The starting design is a 66-residue minibinder of three helices, set against a largely helical face of a DUF7344 domain-containing protein from Halobiforma.

Target sequence: MPAPLERGYSNSLDESFRLLANYRRRCVLHCLRKNHSLTVSETARQIAAWERDCPLEDISGEAIRQITTNLYHTHLPKLENANLVEFDPSSKRIIACELPSFIATALELCAWEDYGDNSHRN

Starting design: MSKKKKRVKRVLESLSKKERQELIELLENQIKYYEEILAKLPKGSPDGIESLEVYNLLKILYRNVA

Predicted structure:
Amino acid sequence: MPAPLERGYSNSLDESFRLLANYRRRCVLHCLRKNHSLTVSETARQIAAWERDCPLEDISGEAIRQITTNLYHTHLPKLENANLVEFDPSSKRIIACELPSFIATALELCAWEDYGDNSHRN
Amino acid sequence: MSKKKKRVKRVLESLSKKERQELIELLENQIKYYEEILAKLPKGSPDGIESLEVYNLLKILYRNVA
Repeated sequence: MPAPLERGYSNSLDESFRLLANYRRRCVLHCLRKNHSLTVSETARQIAAWERDCPLEDISGEAIRQITTNLYHTHLPKLENANLVEFDPSSKRIIACELPSFIATALELCAWEDYGDNSHRN
Repeated sequence: MSKKKKRVKRVLESLSKKERQELIELLENQIKYYEEILAKLPKGSPDGIESLEVYNLLKILYRNVA
């Protein structure tokens, strides 16, 4: 019999790669590996800095708002439906769920390509 | 050794030989599958864009693990 998926994780392998395929979704998970929770706004700022490979002070408010909207409408629903994050609407915080080891390994394997070092955060 | 190679090495050392080989074979199979999908899909379509994103991720993972 094939090895079972980790307890409490029901997504197929292909669904898992599709969840991880989007850069911003990976960045949300990278952020949550560093901090158990972040607001959507804090997360959008970090994503903007990583995407543009520049310090936050050089990024327009419009760019941050566009990422914030994209997280709210597209990526957070997908991540929450997959049980990879929780979203608390009252505090506007994204909260880490325990990641299956396969997903944690994949995130670490692509971390350099996604954000290199973390010197761009301010 | 570069900072990237040191980070990847630490991840690979956390895997058993069996786990690493299973990951390599899984990635090889998924890459072949997505190459076939991409050959059939219009590049600008939503499904084509998403499939390309999956393919690109698979290639990054494979390069780092193999």

The binder's first helix lies along the target's Glu108, Leu109 and Trp112. Its second covers target Leu13 and Phe17, and its third runs from target Phe17 and Ala21 across to Cys110 and Glu113. All structures and binding outcomes here are computed predictions, not laboratory measurements. Each step substitutes binder residues in the current lead, initially the starting design, and is compared with that lead.

Step 1 changes Arg7 to Phe and Leu61 to Trp. Arg7, in the first helix, hydrogen-bonds to target Tyr115 and the Gly116 backbone; Leu61, in the third, rests against target Ala106 and Leu109. The pair is predicted to destabilize the complex severely, and no reliable arrangement emerges. Phenylalanine cannot supply arginine's hydrogen bonds, and tryptophan may be too bulky for its site.

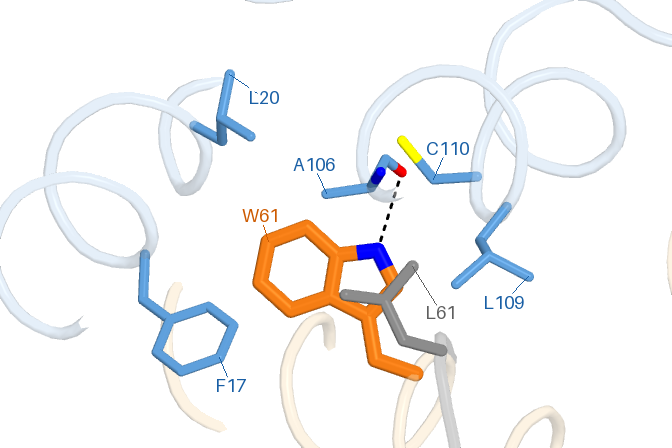
Leu61 to Trp near target Ala106 and Leu109, with the old side chain gray, the new one orange and target residues blue. Throughout, dashed lines are the polar contacts of just the one model drawn; the discussion ignores those that don't recur across predictions.

Step 2 makes four substitutions: Lys4 to Gln, Leu57 to Phe, Ile60 to Lys and Asn64 to Leu. On the target, Lys4 meets Trp112 and Glu113; Leu57 meets Leu20, Arg26 and Cys110; Ile60 meets Cys110 and Glu113; and Asn64 bonds to the Leu109 backbone. The set is predicted to be neutral. Phe57 reaches target Phe17 and Ala21, while Lys60 pairs with target Asp114 but approaches the like charge of target Arg26. Gains and costs may cancel.

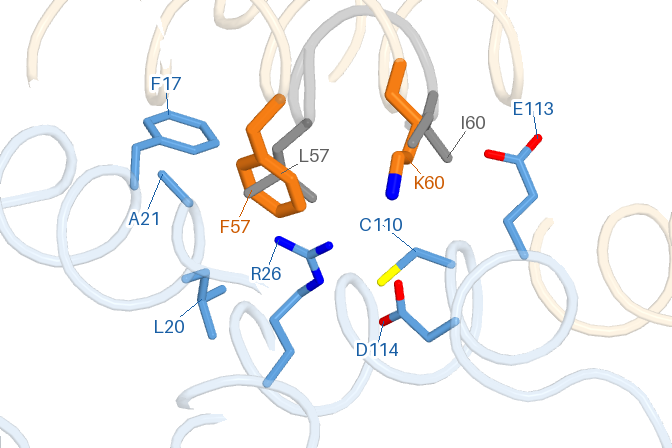
Leu57 to Phe and Ile60 to Lys, with target Phe17, Arg26 and Asp114.

In step 3 the substitutions are Lys4 to Tyr, at the salt bridge with target Glu113, and Leu57 to Asn, beside target Leu20 and Cys110. Predicted affinity decreases sharply, and the binder cannot be placed with confidence. A small polar amide probably suits this largely nonpolar patch poorly, though the tyrosine may share responsibility.

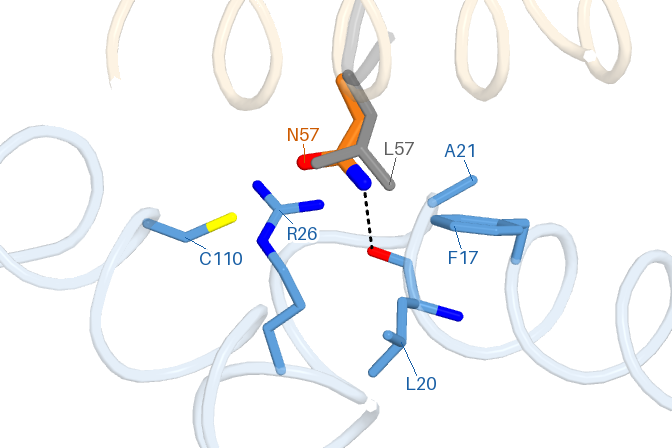
Leu57 to Asn beside target Leu20, Arg26 and Cys110.

Step 4 takes Leu12 to Lys, Leu27 to Ile, Glu50 to Leu and Arg63 to His. Leu12 grazes target Leu109 and Leu27 leans on target Phe17, while Glu50 and Arg63 form salt bridges with target Arg18 and Glu113, respectively. Together the changes are predicted to be harmless, without improving on the lead. Both bridges vanish and Ile27 only brushes target Phe17. Exposed ion pairs compete with water, which may explain why these seem dispensable.

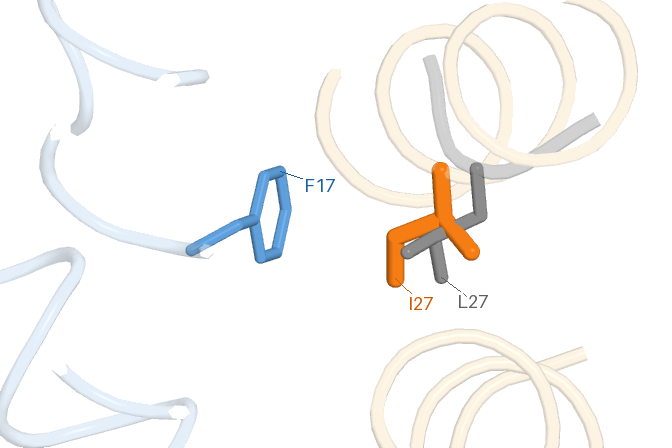
Leu27 to Ile next to target Phe17.

Step 5 combines Lys4 to Arg, against target Trp112 and Glu113, with Leu12 to Lys, at the fringe of target Leu109. Predicted affinity is essentially unchanged. Arg4 keeps both of lysine's interactions, as expected of another long, positive side chain, and Lys12 finds no lasting partner.

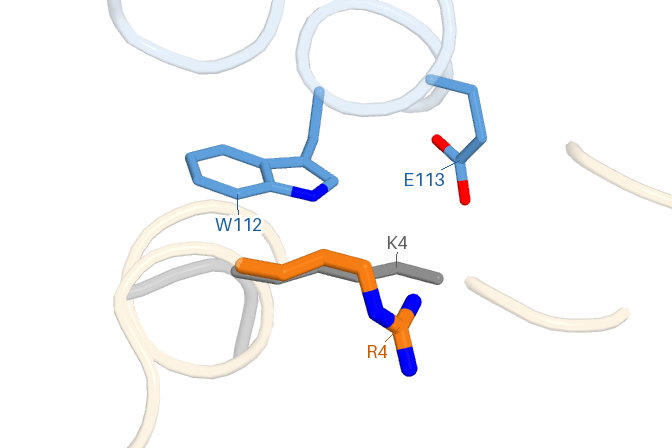
Lys4 to Arg with target Trp112 and Glu113.

Step 6 introduces Lys4 to Glu, Arg7 to His, Leu57 to Phe and Ile60 to Leu. Lys4 and Ile60 both contact target Glu113, Arg7 bonds to the target's Tyr115 loop, and Leu57 adjoins target Leu20. The result is predicted to be neutral. Phe57 again spreads onto target Phe17 and Ala21, and His7 bonds to the backbone of target Glu108. Glu4 now faces a like charge in target Glu113, possibly offsetting the broader packing.

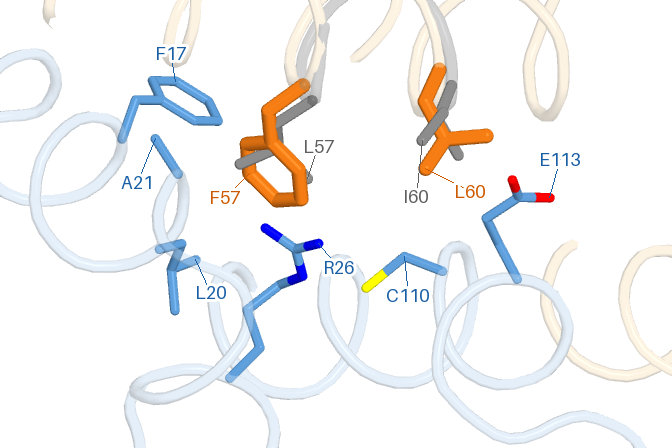
Leu57 to Phe and Ile60 to Leu near target Phe17, Cys110 and Glu113.

Step 7 tries Lys4 to Gln, Tyr34 to Glu, Glu53 to Trp and Ile60 to Tyr. Tyr34, in the second helix, hydrogen-bonds to target Asp14 and Arg18; Glu53 touches target Ala21; Lys4 and Ile60 flank target Glu113. This design is predicted to bind far more weakly, with no dependable model of the complex. Gln4 was tolerated earlier, so likelier causes are crowding by the new rings or a negative charge near target Asp14.

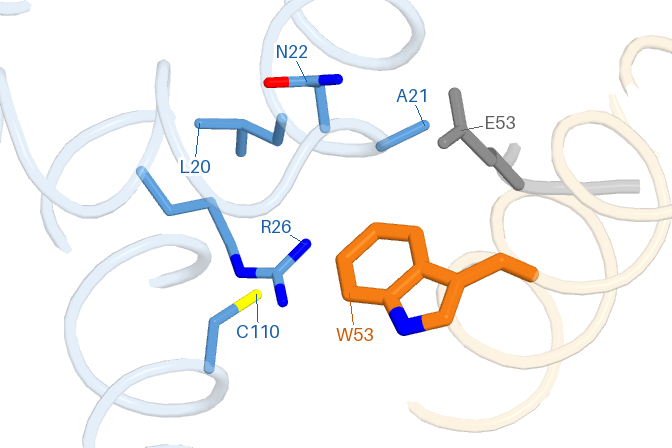
Glu53 to Trp near target Ala21, Asn22 and Arg26.

Step 8 pairs Leu26 to Ile, over target Leu13 and Phe17, with Leu57 to Phe, against target Leu20, Arg26 and Cys110. Predicted affinity increases, and both substitutions enter the current lead. Ile26 adds target Pro2 to its partners, Phe57 adds target Phe17 and Ala21, and binder Glu53 gains a hydrogen bond to target Asn22. The ring plausibly fills the patch better, but earlier Phe57 combinations were neutral, so it cannot take sole credit.

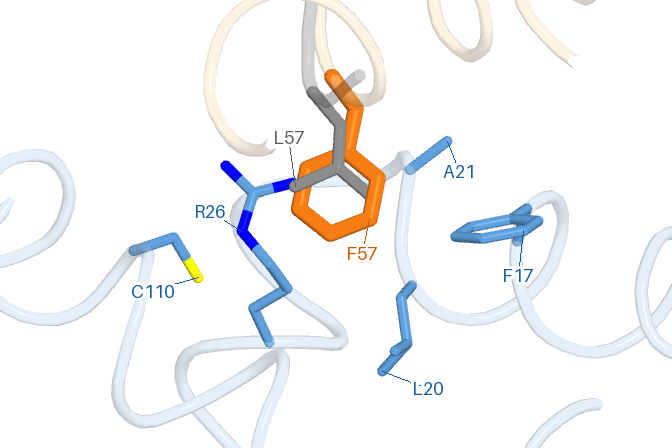
Leu57 to Phe among target Phe17, Leu20, Ala21, Arg26 and Cys110.

Step 9 changes Lys4 to Tyr, beside target Trp112 and Glu113, and Val54 to Leu, which sits over target Phe17, Arg18 and Ala21. The pair is predicted to be deleterious. Tyr4 trades the salt bridge for hydrogen bonds to target Glu113 and the Leu109 backbone. Leu54 loses target Arg18, and binder Tyr34 loses its bond to target Asp14. The larger side chains may shift how the helices sit.

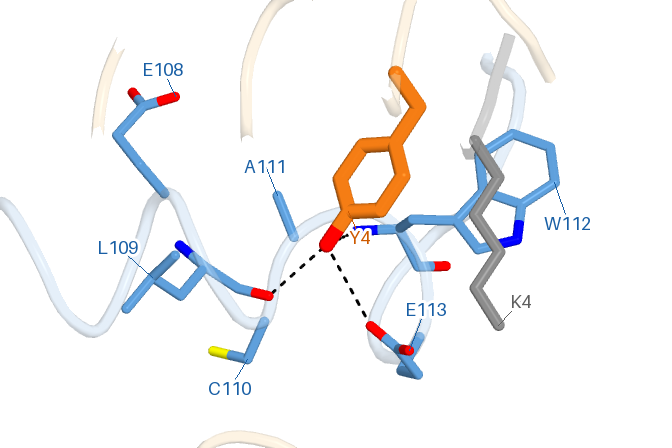
Lys4 to Tyr near target Leu109, Trp112 and Glu113.

In step 10 come Arg7 to Lys, Val8 to His, Glu22 to Gly and Phe57 to Val. In the current lead, Arg7 engages target Glu108 and Tyr115, Val8 skims target Leu109, Glu22 has no steady partner, and Phe57 spans target Phe17 to Cys110. The set is predicted to destabilize the complex. Lys7 retains only glancing contacts, and Val57 falls short of target Phe17 and Cys110. Lost reach is a likely cause, and glycine may also loosen the second helix.

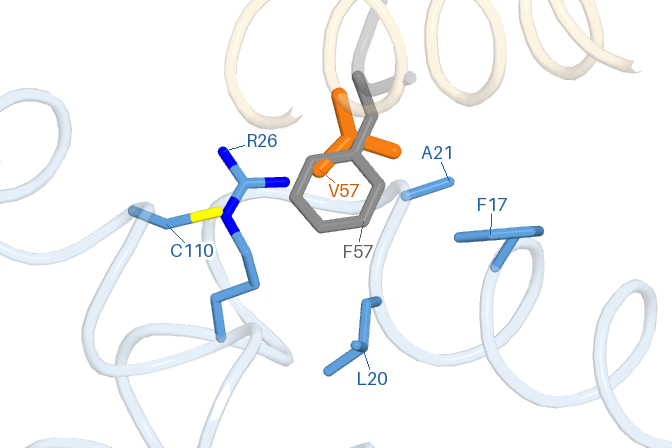
Phe57 to Val, with target Phe17, Leu20 and Cys110.

Step 11 brings Glu22 to Gln, Leu23 to Ala, Tyr34 to Phe and Leu61 to Met. Glu22 is free of the target, Leu23 grazes target Phe102 and Leu109, Tyr34 bonds to target Asp14, and Leu61 touches target Phe17 and Ala106. These modest-looking changes are predicted to be very harmful. Phe34, lacking the hydroxyl, loses its bond and rests on target Arg18, while Met61 exchanges target Phe17 for Leu109. Either could matter, as could a gap left within the binder by Ala23.

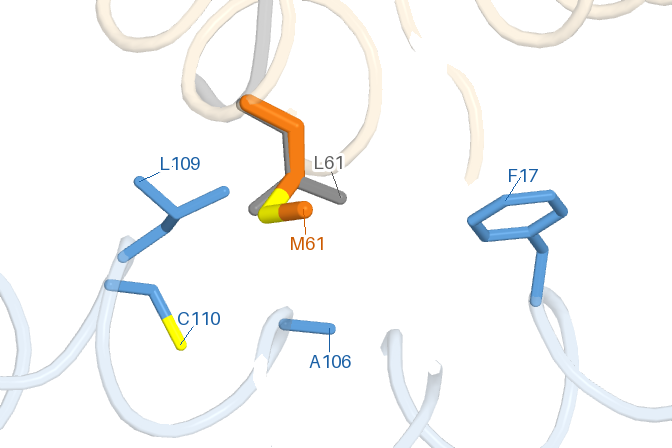
Leu61 to Met near target Phe17, Ala106 and Leu109.

Step 12 takes Tyr33 to Ser, at the edge of target Asp14, and Ile60 to Leu, against target Glu113. The design is predicted to bind about as tightly as the current lead. Ser33 makes no lasting contact and Leu60 adds target Cys110. Apparently Tyr33 contributes little in this lead, and either aliphatic isomer serves at position 60.

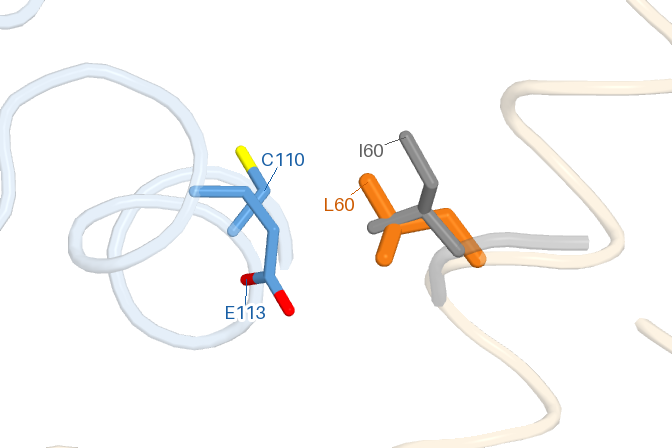
Ile60 to Leu beside target Cys110 and Glu113.

Step 13 consists of Glu22 to Arg, Tyr33 to His, Leu58 to Met and Leu61 to Lys. The first two positions have little or no target contact, whereas both leucines press against target Phe17. Predicted affinity decreases steeply, and no trustworthy binding mode appears. Burying lysine's charge in a hydrophobic site is a plausible cause, although the other substitutions may contribute.

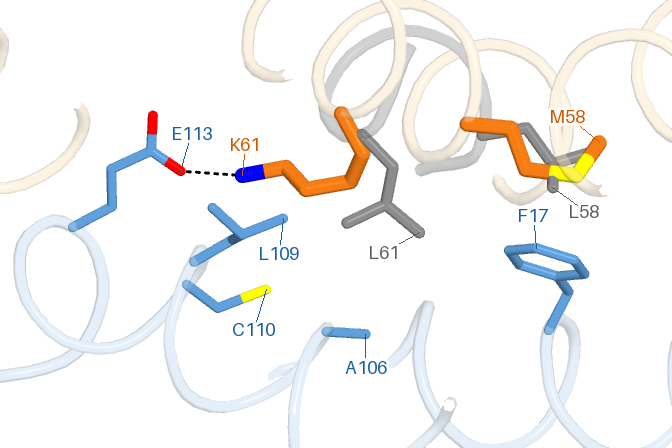
Leu61 to Lys and Leu58 to Met near target Phe17, Ala106 and Leu109.

Step 14 combines Leu27 to Phe, on target Phe17, with Glu53 to Gln, where the glutamate touches target Ala21 and bonds to target Asn22. The pair is predicted to be neutral. Phe27 extends to target Leu109, while Gln53 gives up the hydrogen bond. Extra packing may compensate, or the bond may be worth little.

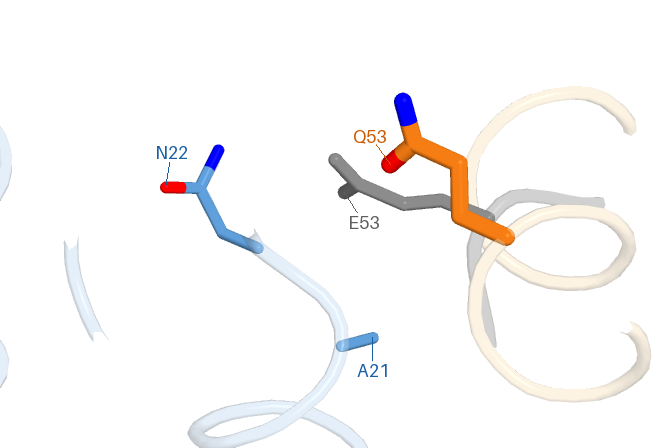
Glu53 to Gln beside target Ala21 and Asn22.

Step 15 shortens two side chains: Glu53 to Asp, by target Ala21 and Asn22, and Asn64 to Ser, where asparagine bonds to target Glu113 and the Leu109 backbone. This variant is predicted to bind more weakly. Asp53 no longer reaches target Asn22, and Ser64 keeps the backbone bond but loses target Glu113. Since Gln53 lost the same Asn22 bond in a neutral design, that loss alone is an incomplete explanation.

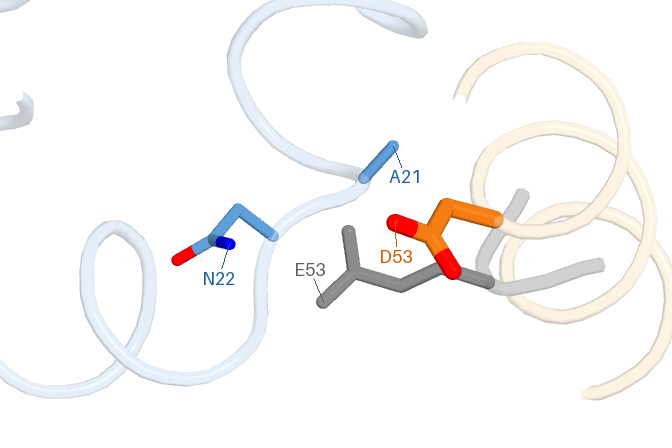
Glu53 to Asp with target Ala21 and Asn22.

Step 16 makes the substitutions Glu22 to Met, Val54 to Tyr, Phe57 to Tyr and Ile60 to Leu. Val54 and Phe57 both contact target Phe17 and Ala21, Ile60 touches target Glu113, and Glu22 has no regular partner. The combination is predicted to be strongly deleterious. Met22 finds target Phe102, but neither tyrosine holds target Phe17, and binder Gln30 loses it too. The added bulk probably pushes the binder away from that ring.

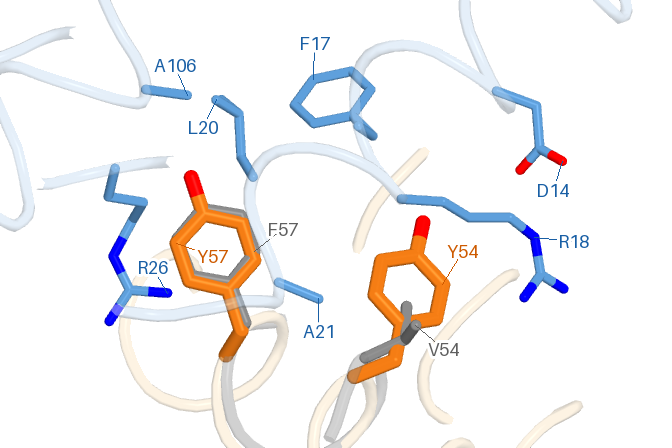
Phe57 to Tyr and Val54 to Tyr around target Phe17, Arg18 and Ala21.

Step 17 introduces Lys3 to Pro, Gln30 to Gly, Lys32 to Arg and Val54 to Thr. On the target, Lys3 contacts Trp112 and Asp117, Gln30 contacts Asp14 and Phe17, Lys32 has no steady partner, and Val54 covers Phe17, Arg18 and Ala21. The set is predicted to stabilize the complex and is carried into the current lead. Pro3 keeps target Trp112, and Thr54, similar in shape to valine, keeps target Phe17 and Arg18. Binder Tyr33 and Tyr34 now meet target Tyr9, perhaps because Gly30 makes room, though no substitution is tested alone.

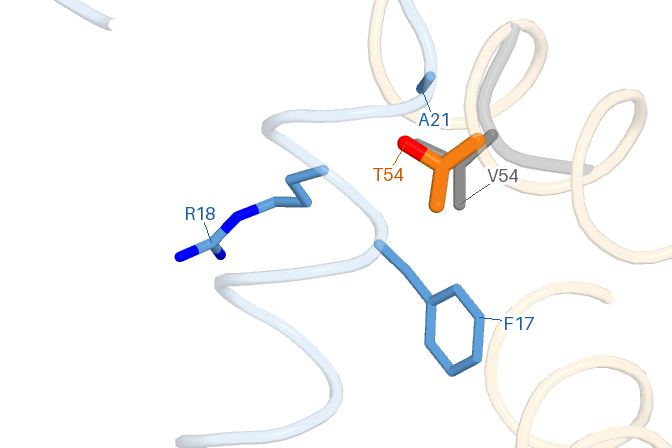
Val54 to Thr against target Phe17, Arg18 and Ala21.

Step 18 pairs Glu36 to Arg, at a position without steady target contact, with Asn64 to Leu, where asparagine bonds to target Glu113 and the Leu109 backbone. Predicted affinity stays about level. Arg36 forms a salt bridge with target Glu6 and bonds to the backbone of target Pro4. Leu64 swaps its hydrogen bonds for nonpolar contact with target Leu109, and binder Ile60 and Leu61 lose some packing, so the exchanges may balance.

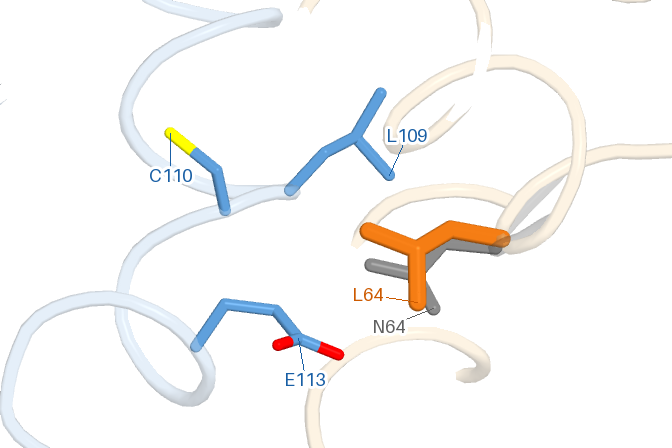
Asn64 to Leu near target Leu109, Cys110 and Glu113.

The best design overall comes from step 17. It carries Leu26 to Ile, Leu57 to Phe, Lys3 to Pro, Gln30 to Gly, Lys32 to Arg and Val54 to Thr. It is predicted to bind more tightly than the start, with a confidently modelled interface.

Final design: MSPKKKRVKRVLESLSKKERQELIEILENGIRYYEEILAKLPKGSPDGIESLETYNFLKILYRNVA

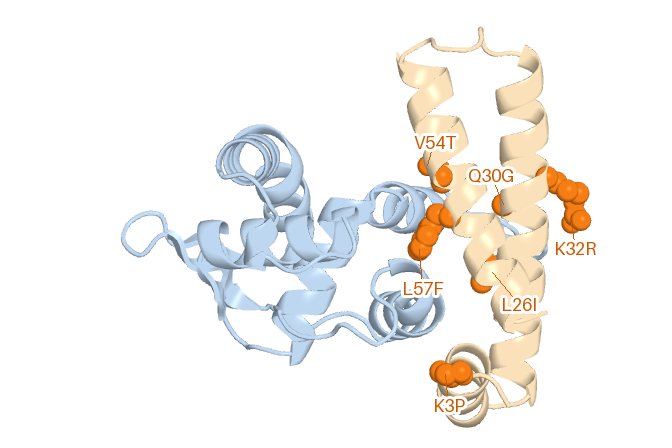
The whole final complex, with the target pale blue, the binder pale orange and side chains that differ from the start shown as orange spheres.

The predictions favor a binder that surrounds target Phe17 with well-fitted, mostly hydrophobic side chains: isoleucine at binder position 26, leucine at 27, 58 and 61, phenylalanine at 57, and a compact threonine or valine at 54. They also favor keeping binder Tyr34, whose hydroxyl bonds to target Asp14 and whose ring meets target Tyr9. Binder Val11 and Asn64 hold the region around target Leu109, while Pro3 and Lys4 lie against target Trp112.

The rim appears more forgiving. The salt bridges from binder positions 50 and 63 seem optional, and leucine is tolerated at 60 and 64. Predicted affinity falls in designs that enlarge position 54, put asparagine, valine or tyrosine at 57, put tyrosine at 4, or replace Tyr34 or Leu61. Because substitutions always came in groups, these are patterns to avoid rather than individually established effects.